# Substitutions in a minibinder against a LysR family regulator

The target was a LysR family transcriptional regulator from Gammaproteobacteria, possibly a single domain of it.

Target sequence: MRDDLNAIPVFVTVVESGNFASAAAILHVTRSAVGKTIARLEARLGVALFQRTTRRQLLTEEGEQFYLQCREALERIREAEETLPARQR

Starting binder sequence: SRAIAEELFRALFRLTRKERSMEARRALVSLMNDIAREAGLLGEEPDEGGQSIFPPIPMSPEEKYQAILSMPDVTEEDRREIRRLWRELQ

Predicted structure:
């Protein structure tokens, strides 16, 4: 499967750490792996999440919106998990 | 010193995961970047913003630190931890 890296956690980590190098360090992968994973995600979505210039890789408005939606979705998953009963004995 | 910088970086990262405001996230991330650069946590690359996903903020690291401590989402426990680590890093 394509599970070298799940694209959503990679993207979320880039936004939350604010830095591609930091995200790579956090995820224990190379910066190249992070970049490739993001590129594949952008291709799949049909939108650019980062705008690249000669010097910068800035989060786009679409990237901000996608992050907020991903974060909200993850938060709802956490909330659902919290409603489950604790292990009983 | 490098260990303290890593601890502070991790503490700030945990806050970014809780933060709902993109504006507040920029301040957190900007300070994290300053810490990582000064302590050499990201290696040797010339990182004049090439890895950063946000534009630079015209604030000193101390100003960023103070702004973060004033954020409404920061618990008193987090505030104590960040203040302790910041002081030790100085």
């Amino acid at each position: 499967m394509r599970d070298d890296l799940n694209a959503i956690p990679v993207f979320v980590t880039v936004v939350e750490s604010g830095n591609f190098a930091s995200a790579a360090a956090i995820l224990h992968v190379t910066r190249s792996a992070v970049g490739k994973t993001i590129a594949r995600l952008e291709a799949r979505l049909g939108v650019a999440l980062f705008q690249r210039t000669t010097r910068r890789q800035l989060l786009t408005e679409e990237g901000e919106q996608f992050y907020l939606q991903c974060r909200e979705a993850l938060e709802r998953i956490r909330e659902a998990e919290e409603t489950l009963p604790a292990r009983q004995r | 010193s490098r260990a303290i910088a890593e601890e502070l970086f991790r503490a700030l990262f945990r806050l970014t995961r809780k933060e709902r405001s993109m504006e507040a996230r920029r301040a957190l991330v900007s300070l994290m970047n300053d810490i990582a650069r000064e302590a050499g946590l990201l290696g040797e690359e010339p990182d004049e913003g090439g890895q950063s996903i946000f534009p630079p903020i015209p604030m000193s690291p101390e100003e960023k630190y103070q702004a973060i401590l004033s954020m409404p989402d920061v618990t008193e426990e987090d505030r104590r931890e960040i203040r302790r680590l910041w002081r030790e890093l100085q």

All structures and changes in binding were predicted by a model, with nothing measured in the lab.

## F to W at position 9, T to D at 16, P to L at 55

These binder substitutions were predicted to impair binding severely, so the starting design remained the baseline. The model could not place the variant reliably. Binder F9 and loop residue P55 had only grazed the target, but T16, in helix 1, had rested against target E16 and hydrogen-bonded to its backbone. Aspartate there may have been repelled by that glutamate.

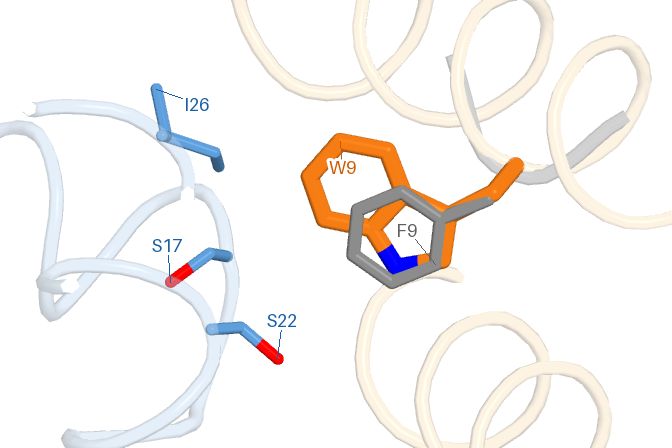
F to W at position 9 near target S17, S22 and I26, with the old side chain gray, the new orange and target residues blue. Each close-up shows one of several predicted models, with close polar atoms joined by dashes; only those that persist from model to model count as bonds in the text.

## F to L at position 13, R to K at 25, N to F at 33, L to Y at 42

This variant was far less likely to bind, by the model, and had no dependable pose. Binder F13 had covered target E16, S17 and I26, while L42 lay against target A21 and S22. In helix 2, R25 and N33 had hydrogen-bonded to target Y67 and N19, respectively. Phenylalanine cannot replace such a side-chain bond, but any of the four changes could have mattered.

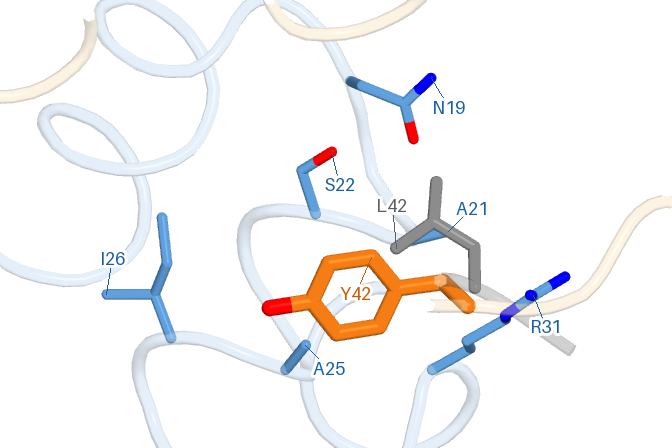
L to Y at position 42 near target A21, S22 and R31.

## A to V at position 36, R to K at 79

Predicted binding was essentially unchanged, and neither substitution was kept. Binder V36, in helix 2, just reached target S22, while position 79, in helix 4, made no lasting contact. Binder R17 lost its salt bridge to target E16 without evident cost.

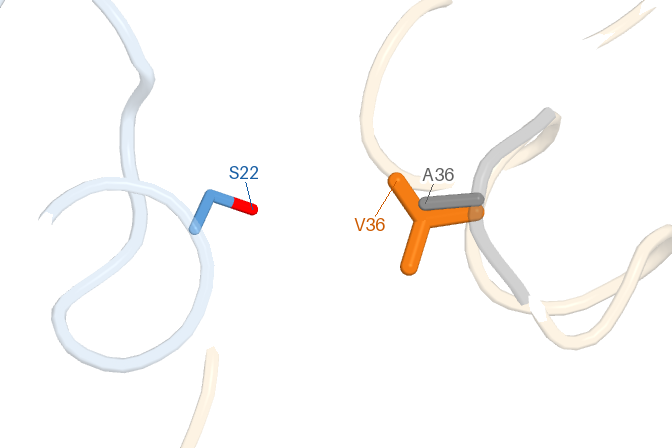
A to V at position 36 beside target S22.

## F to Y at position 9, R to I at 25

The pair was expected to hurt badly, and the complex became uncertain. Binder R25 had lain against target V15 and Y67. Isoleucine branches near the backbone and may have fitted that helical site poorly, though the hydroxyl added at position 9 could also have been responsible.

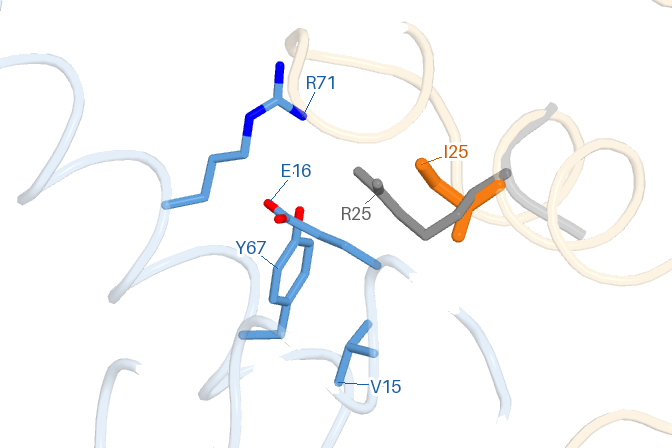
R to I at position 25 near target V15, E16, Y67 and R71.

## L to I at position 15, E to I at 19

The model saw no real difference, so the baseline stood. Binder position 15 stayed off the interface. Loop position 19 kept its hydrogen bond to target R71, which used the binder's backbone and so did not require glutamate.

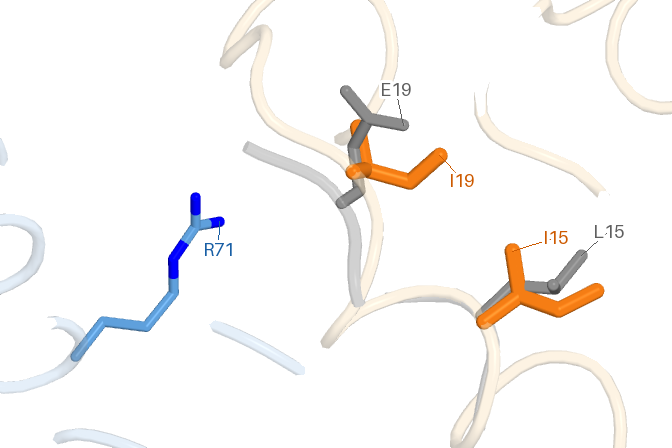
E to I at position 19 and L to I at 15, with target R71.

## F to P at position 13, E to D at 19, F to I at 54

Binding was predicted to suffer greatly, with no trustworthy arrangement of the chains. Proline removed the binder's F13 ring and, lacking a backbone NH, may have distorted helix 1. The binder's loop also lost the F54 ring that had met target G18 and L59.

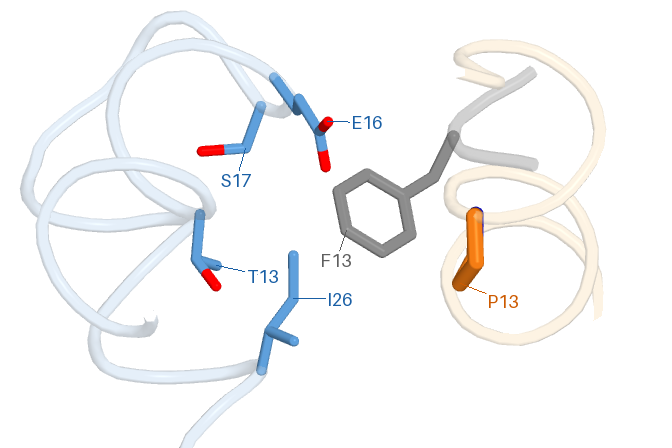
F to P at position 13 near target T13, E16, S17 and I26.

## I to W at position 53, P to N at 56

By the model, binding became much less likely, and docking was unreliable. Binder loop residue I53 had nestled among target V14, V15, G18, F20, F50 and L59, forming backbone hydrogen bonds with G18 and L59. Tryptophan was plausibly too large for this mostly hydrophobic pocket, although replacing binder P56, which had touched target R56, may have contributed.

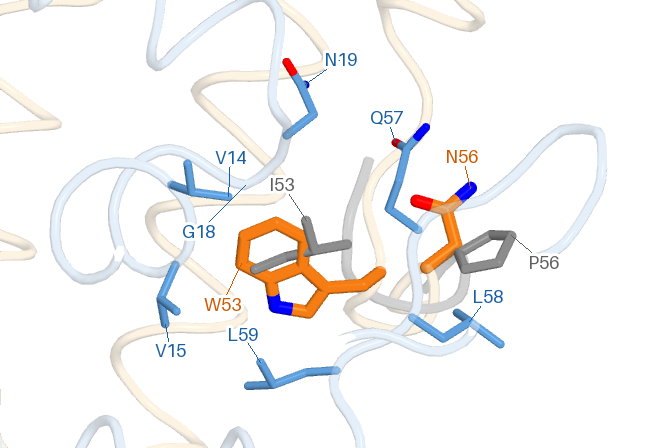
I to W at position 53 and P to N at 56, near target V14, V15, G18 and L59.

## F to V at position 13, R to K at 20, L to M at 42, Q to G at 51

These substitutions were expected to hurt and were dropped. Binder V13 no longer held the patch that phenylalanine had covered. Loop residue G51 lacked the hydrogen bonds Q51 had made to the backbone of target F20 and A21, perhaps partly through added flexibility. Binder M42 still met target A21 and S22, and K20 only brushed target L68 and R71.

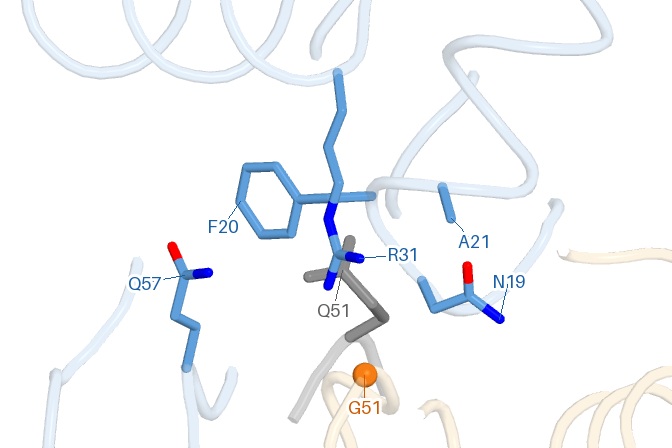
Q to G at position 51 near target N19, F20, A21 and R31.

## T to Y at position 16, L to F at 42, E to S at 45, I to V at 53

A large loss of binding was predicted, with no settled pose. Serine could not reproduce the salt bridge from binder loop residue E45 to target R31, and valine may have underfilled the pocket around binder position 53. The two new rings added further possible causes.

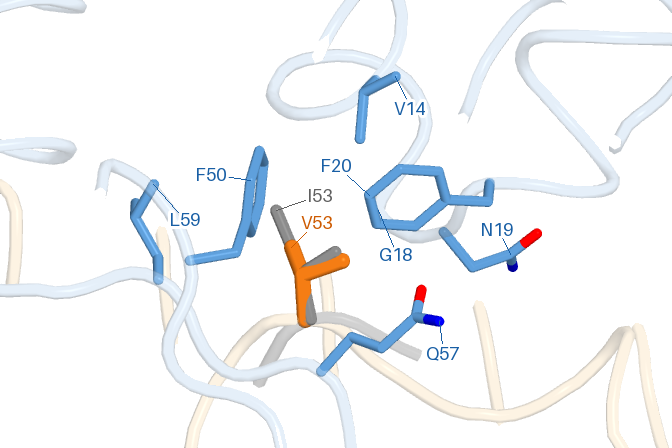
I to V at position 53 near target V14, G18, F20, F50 and L59.

## E to A at position 6, V to T at 29, A to V at 36, G to H at 49

This combination was predicted to improve binding and became the baseline. Binder T29, in helix 2, lay against target S17 and G18 as valine had, and its hydroxyl may have suited that polar surface. Binder V36 skimmed target S22, while A6 and H49 made no persistent contact. Binder R26 gained a salt bridge to target E64, but R17 lost its own, and backbone hydrogen bonds from E19 and L42 disappeared. These contacts did not clearly explain the gain.

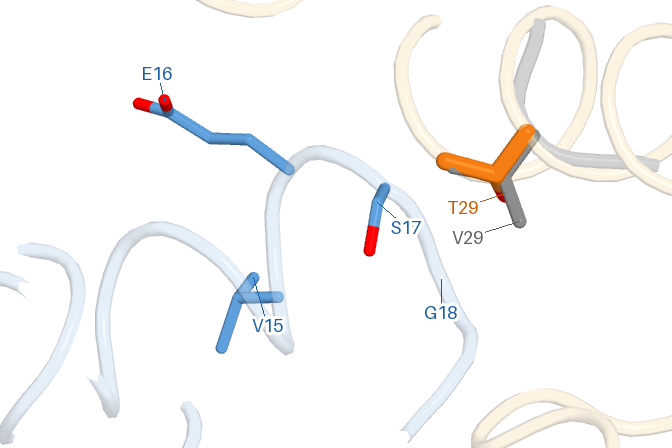
V to T at position 29 beside target S17 and G18.

## F to L at position 13, R to E at 25, I to L at 53

Against the new baseline, this variant was much less likely to bind, by the model, which found no convincing complex. Binder R25 had by now formed a salt bridge with target E16, so glutamate could have turned attraction into repulsion. The binder's F13 patch and I53 pocket contacts were altered too.

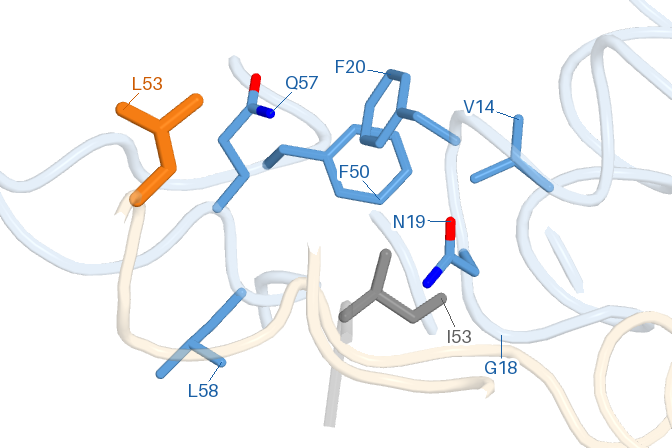
I to L at position 53 near target V14, G18, F20 and F50.

## R to N at position 26, E to D at 44, I to L at 53

These changes were expected to hurt greatly and left the pose unresolved. Asparagine removed the charge behind binder R26's salt bridge to target E64, while E44 had made no steady contact. Leucine matches isoleucine in size but branches differently, so the pocket may have been sensitive to shape.

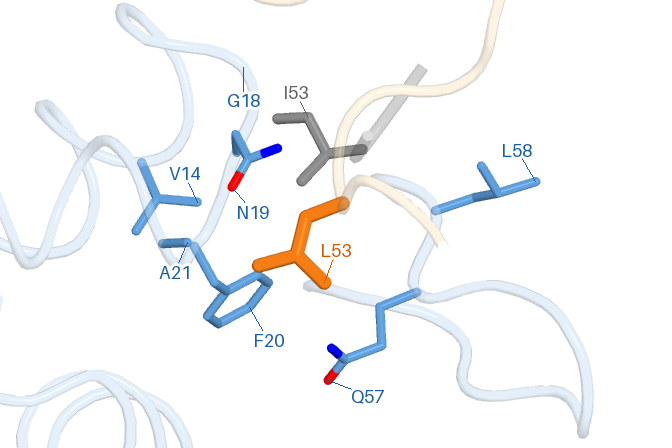
I to L at position 53 near target V14, G18, N19 and F20.

## T to R at position 29, P to V at 55

The model predicted sharply impaired binding and could not position the binder with confidence. Its compact T29 had sat against target S17 and G18, where arginine may have lacked room. Losing proline could also have loosened the loop carrying binder I53.

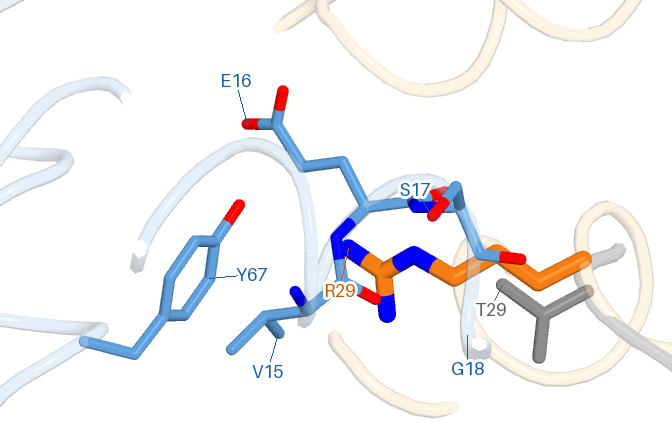
T to R at position 29 near target E16, S17 and G18.

## E to Y at position 48, S to H at 52

Together these loop substitutions were expected to help, and both entered the baseline. Binder E48 had formed a salt bridge with target R55. Y48 instead lay against target N19 and A21, hydrogen-bonding to S22 and, through its backbone, to N19. Tyrosine's ring and hydroxyl plausibly suited this partly polar surface. Binder H52 touched the target as lightly as serine had, Q51 gained contacts with target F20 and A21, and R26 lost its salt bridge.

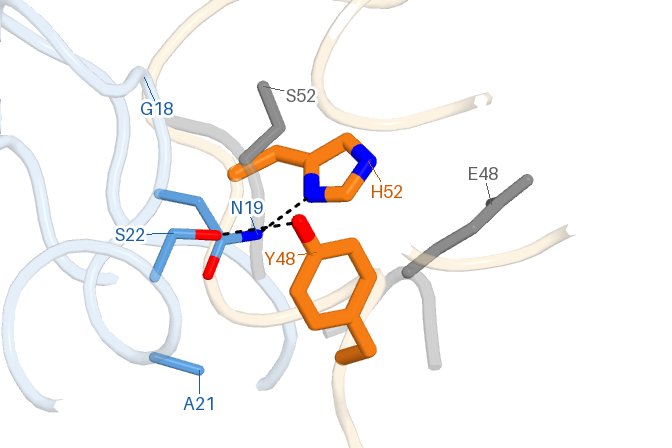
E to Y at position 48 and S to H at 52, near target G18, N19, A21 and S22.

## T to A at position 16, R to L at 25, H to S at 52

The variant was more likely to bind, by the model, and replaced the baseline. Binder A16 and L25 gave up hydrogen bonds but stayed against target E16 and Y67, respectively. Both residues favor helices, and leucine offers a nonpolar partner for a tyrosine ring, either of which might have helped. Binder R20 gained a backbone hydrogen bond to target R71. Restoring S52 left its light contacts unchanged, suggesting that Y48 had mattered more in the previous gain.

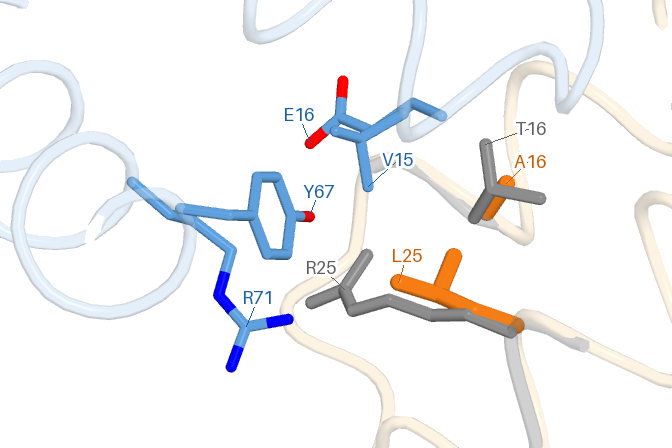
R to L at position 25 and T to A at 16, near target V15, E16, Y67 and R71.

## F to V at position 9, F to R at 13, L to F at 42

This set was predicted to impair binding and was discarded. Binder F9 had come to rest on target I26, which V9 no longer held. Binder R13 kept I26 but lost target E16 and S17, and formed no salt bridge. Binder F42 shifted from target A21 to S22 and A25. Removing both rings from helix 1 was a plausible cause.

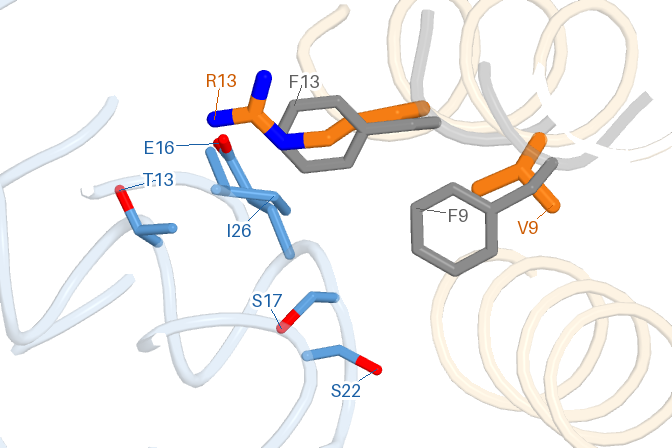
F to R at position 13 and F to V at 9, near target E16, S17 and I26.

## F to A at position 13, A to E at 16, N to Y at 33, S to D at 52

The expected harm was large, and no credible pose emerged. Alanine stripped away the binder's F13 ring, while glutamate at position 16 could have repelled target E16. Binder N33 and S52 had made only glancing contacts, though their replacements might have added crowding or unwelcome charge.

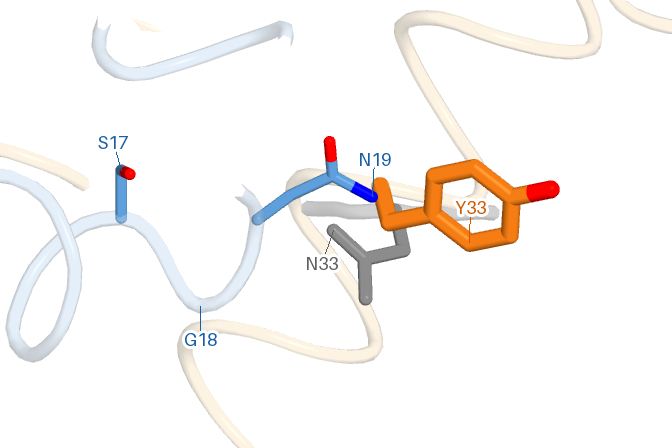
N to Y at position 33 near target S17, G18 and N19.

## E to H at position 19, I to V at 53

By the model, this pair made binding far less likely and the binder's placement doubtful. Binder E19 had lain against target R71, close to the like-charged E75. Since position 19 had tolerated isoleucine in an earlier baseline, shortening binder I53 was the likelier cause, although it was not tested alone.

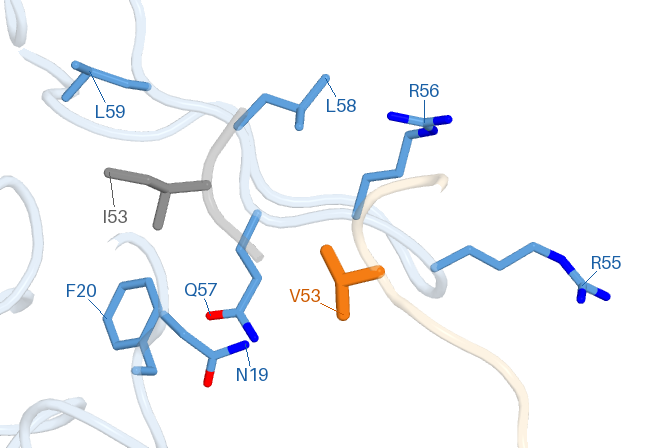
I to V at position 53 near target N19, F20, L58 and L59.

## The resulting design and the target's preferences

The best design carried A6, A16, L25, T29, V36, Y48 and H49. It was predicted to bind far better than the start, with a confidently modelled interface.

Final binder sequence: SRAIAAELFRALFRLARKERSMEALRALTSLMNDIVREAGLLGEEPDYHGQSIFPPIPMSPEEKYQAILSMPDVTEEDRREIRRLWRELQ

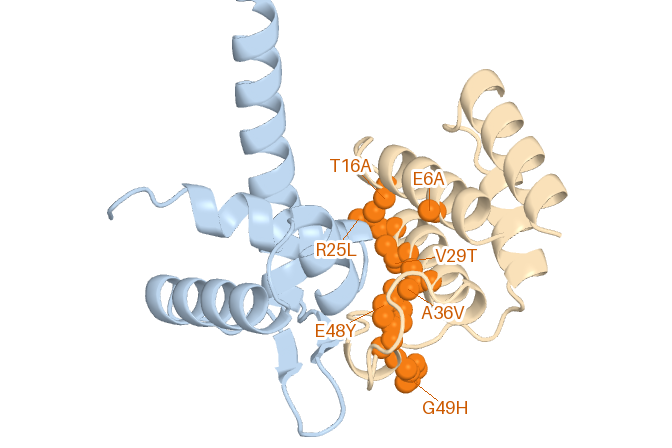
The final complex, with the target pale blue, the binder pale orange and side chains differing from the start as orange spheres.

The predictions favored keeping binder I53 in the pocket formed by target V14, V15, G18, F20 and F50, and F13 across target E16, S17 and I26. Every variant that replaced either fared worse, although each carried other substitutions. Around these, the best design placed binder F9 on target I26, F54 on L59, and Y48 against N19, A21 and S22. Binder Q51 bonded to the target's backbone, and E45 paired with target R31.

On the helices, the model favored combinations with a small residue at binder position 16, a compact one at 29, and leucine at 25 facing target Y67, where lysine, isoleucine and glutamate appeared only in much poorer variants. The predictions argued against acidic side chains facing target E16, bulk at binder position 29, loss of the ring at 13, and even conservative replacement of I53.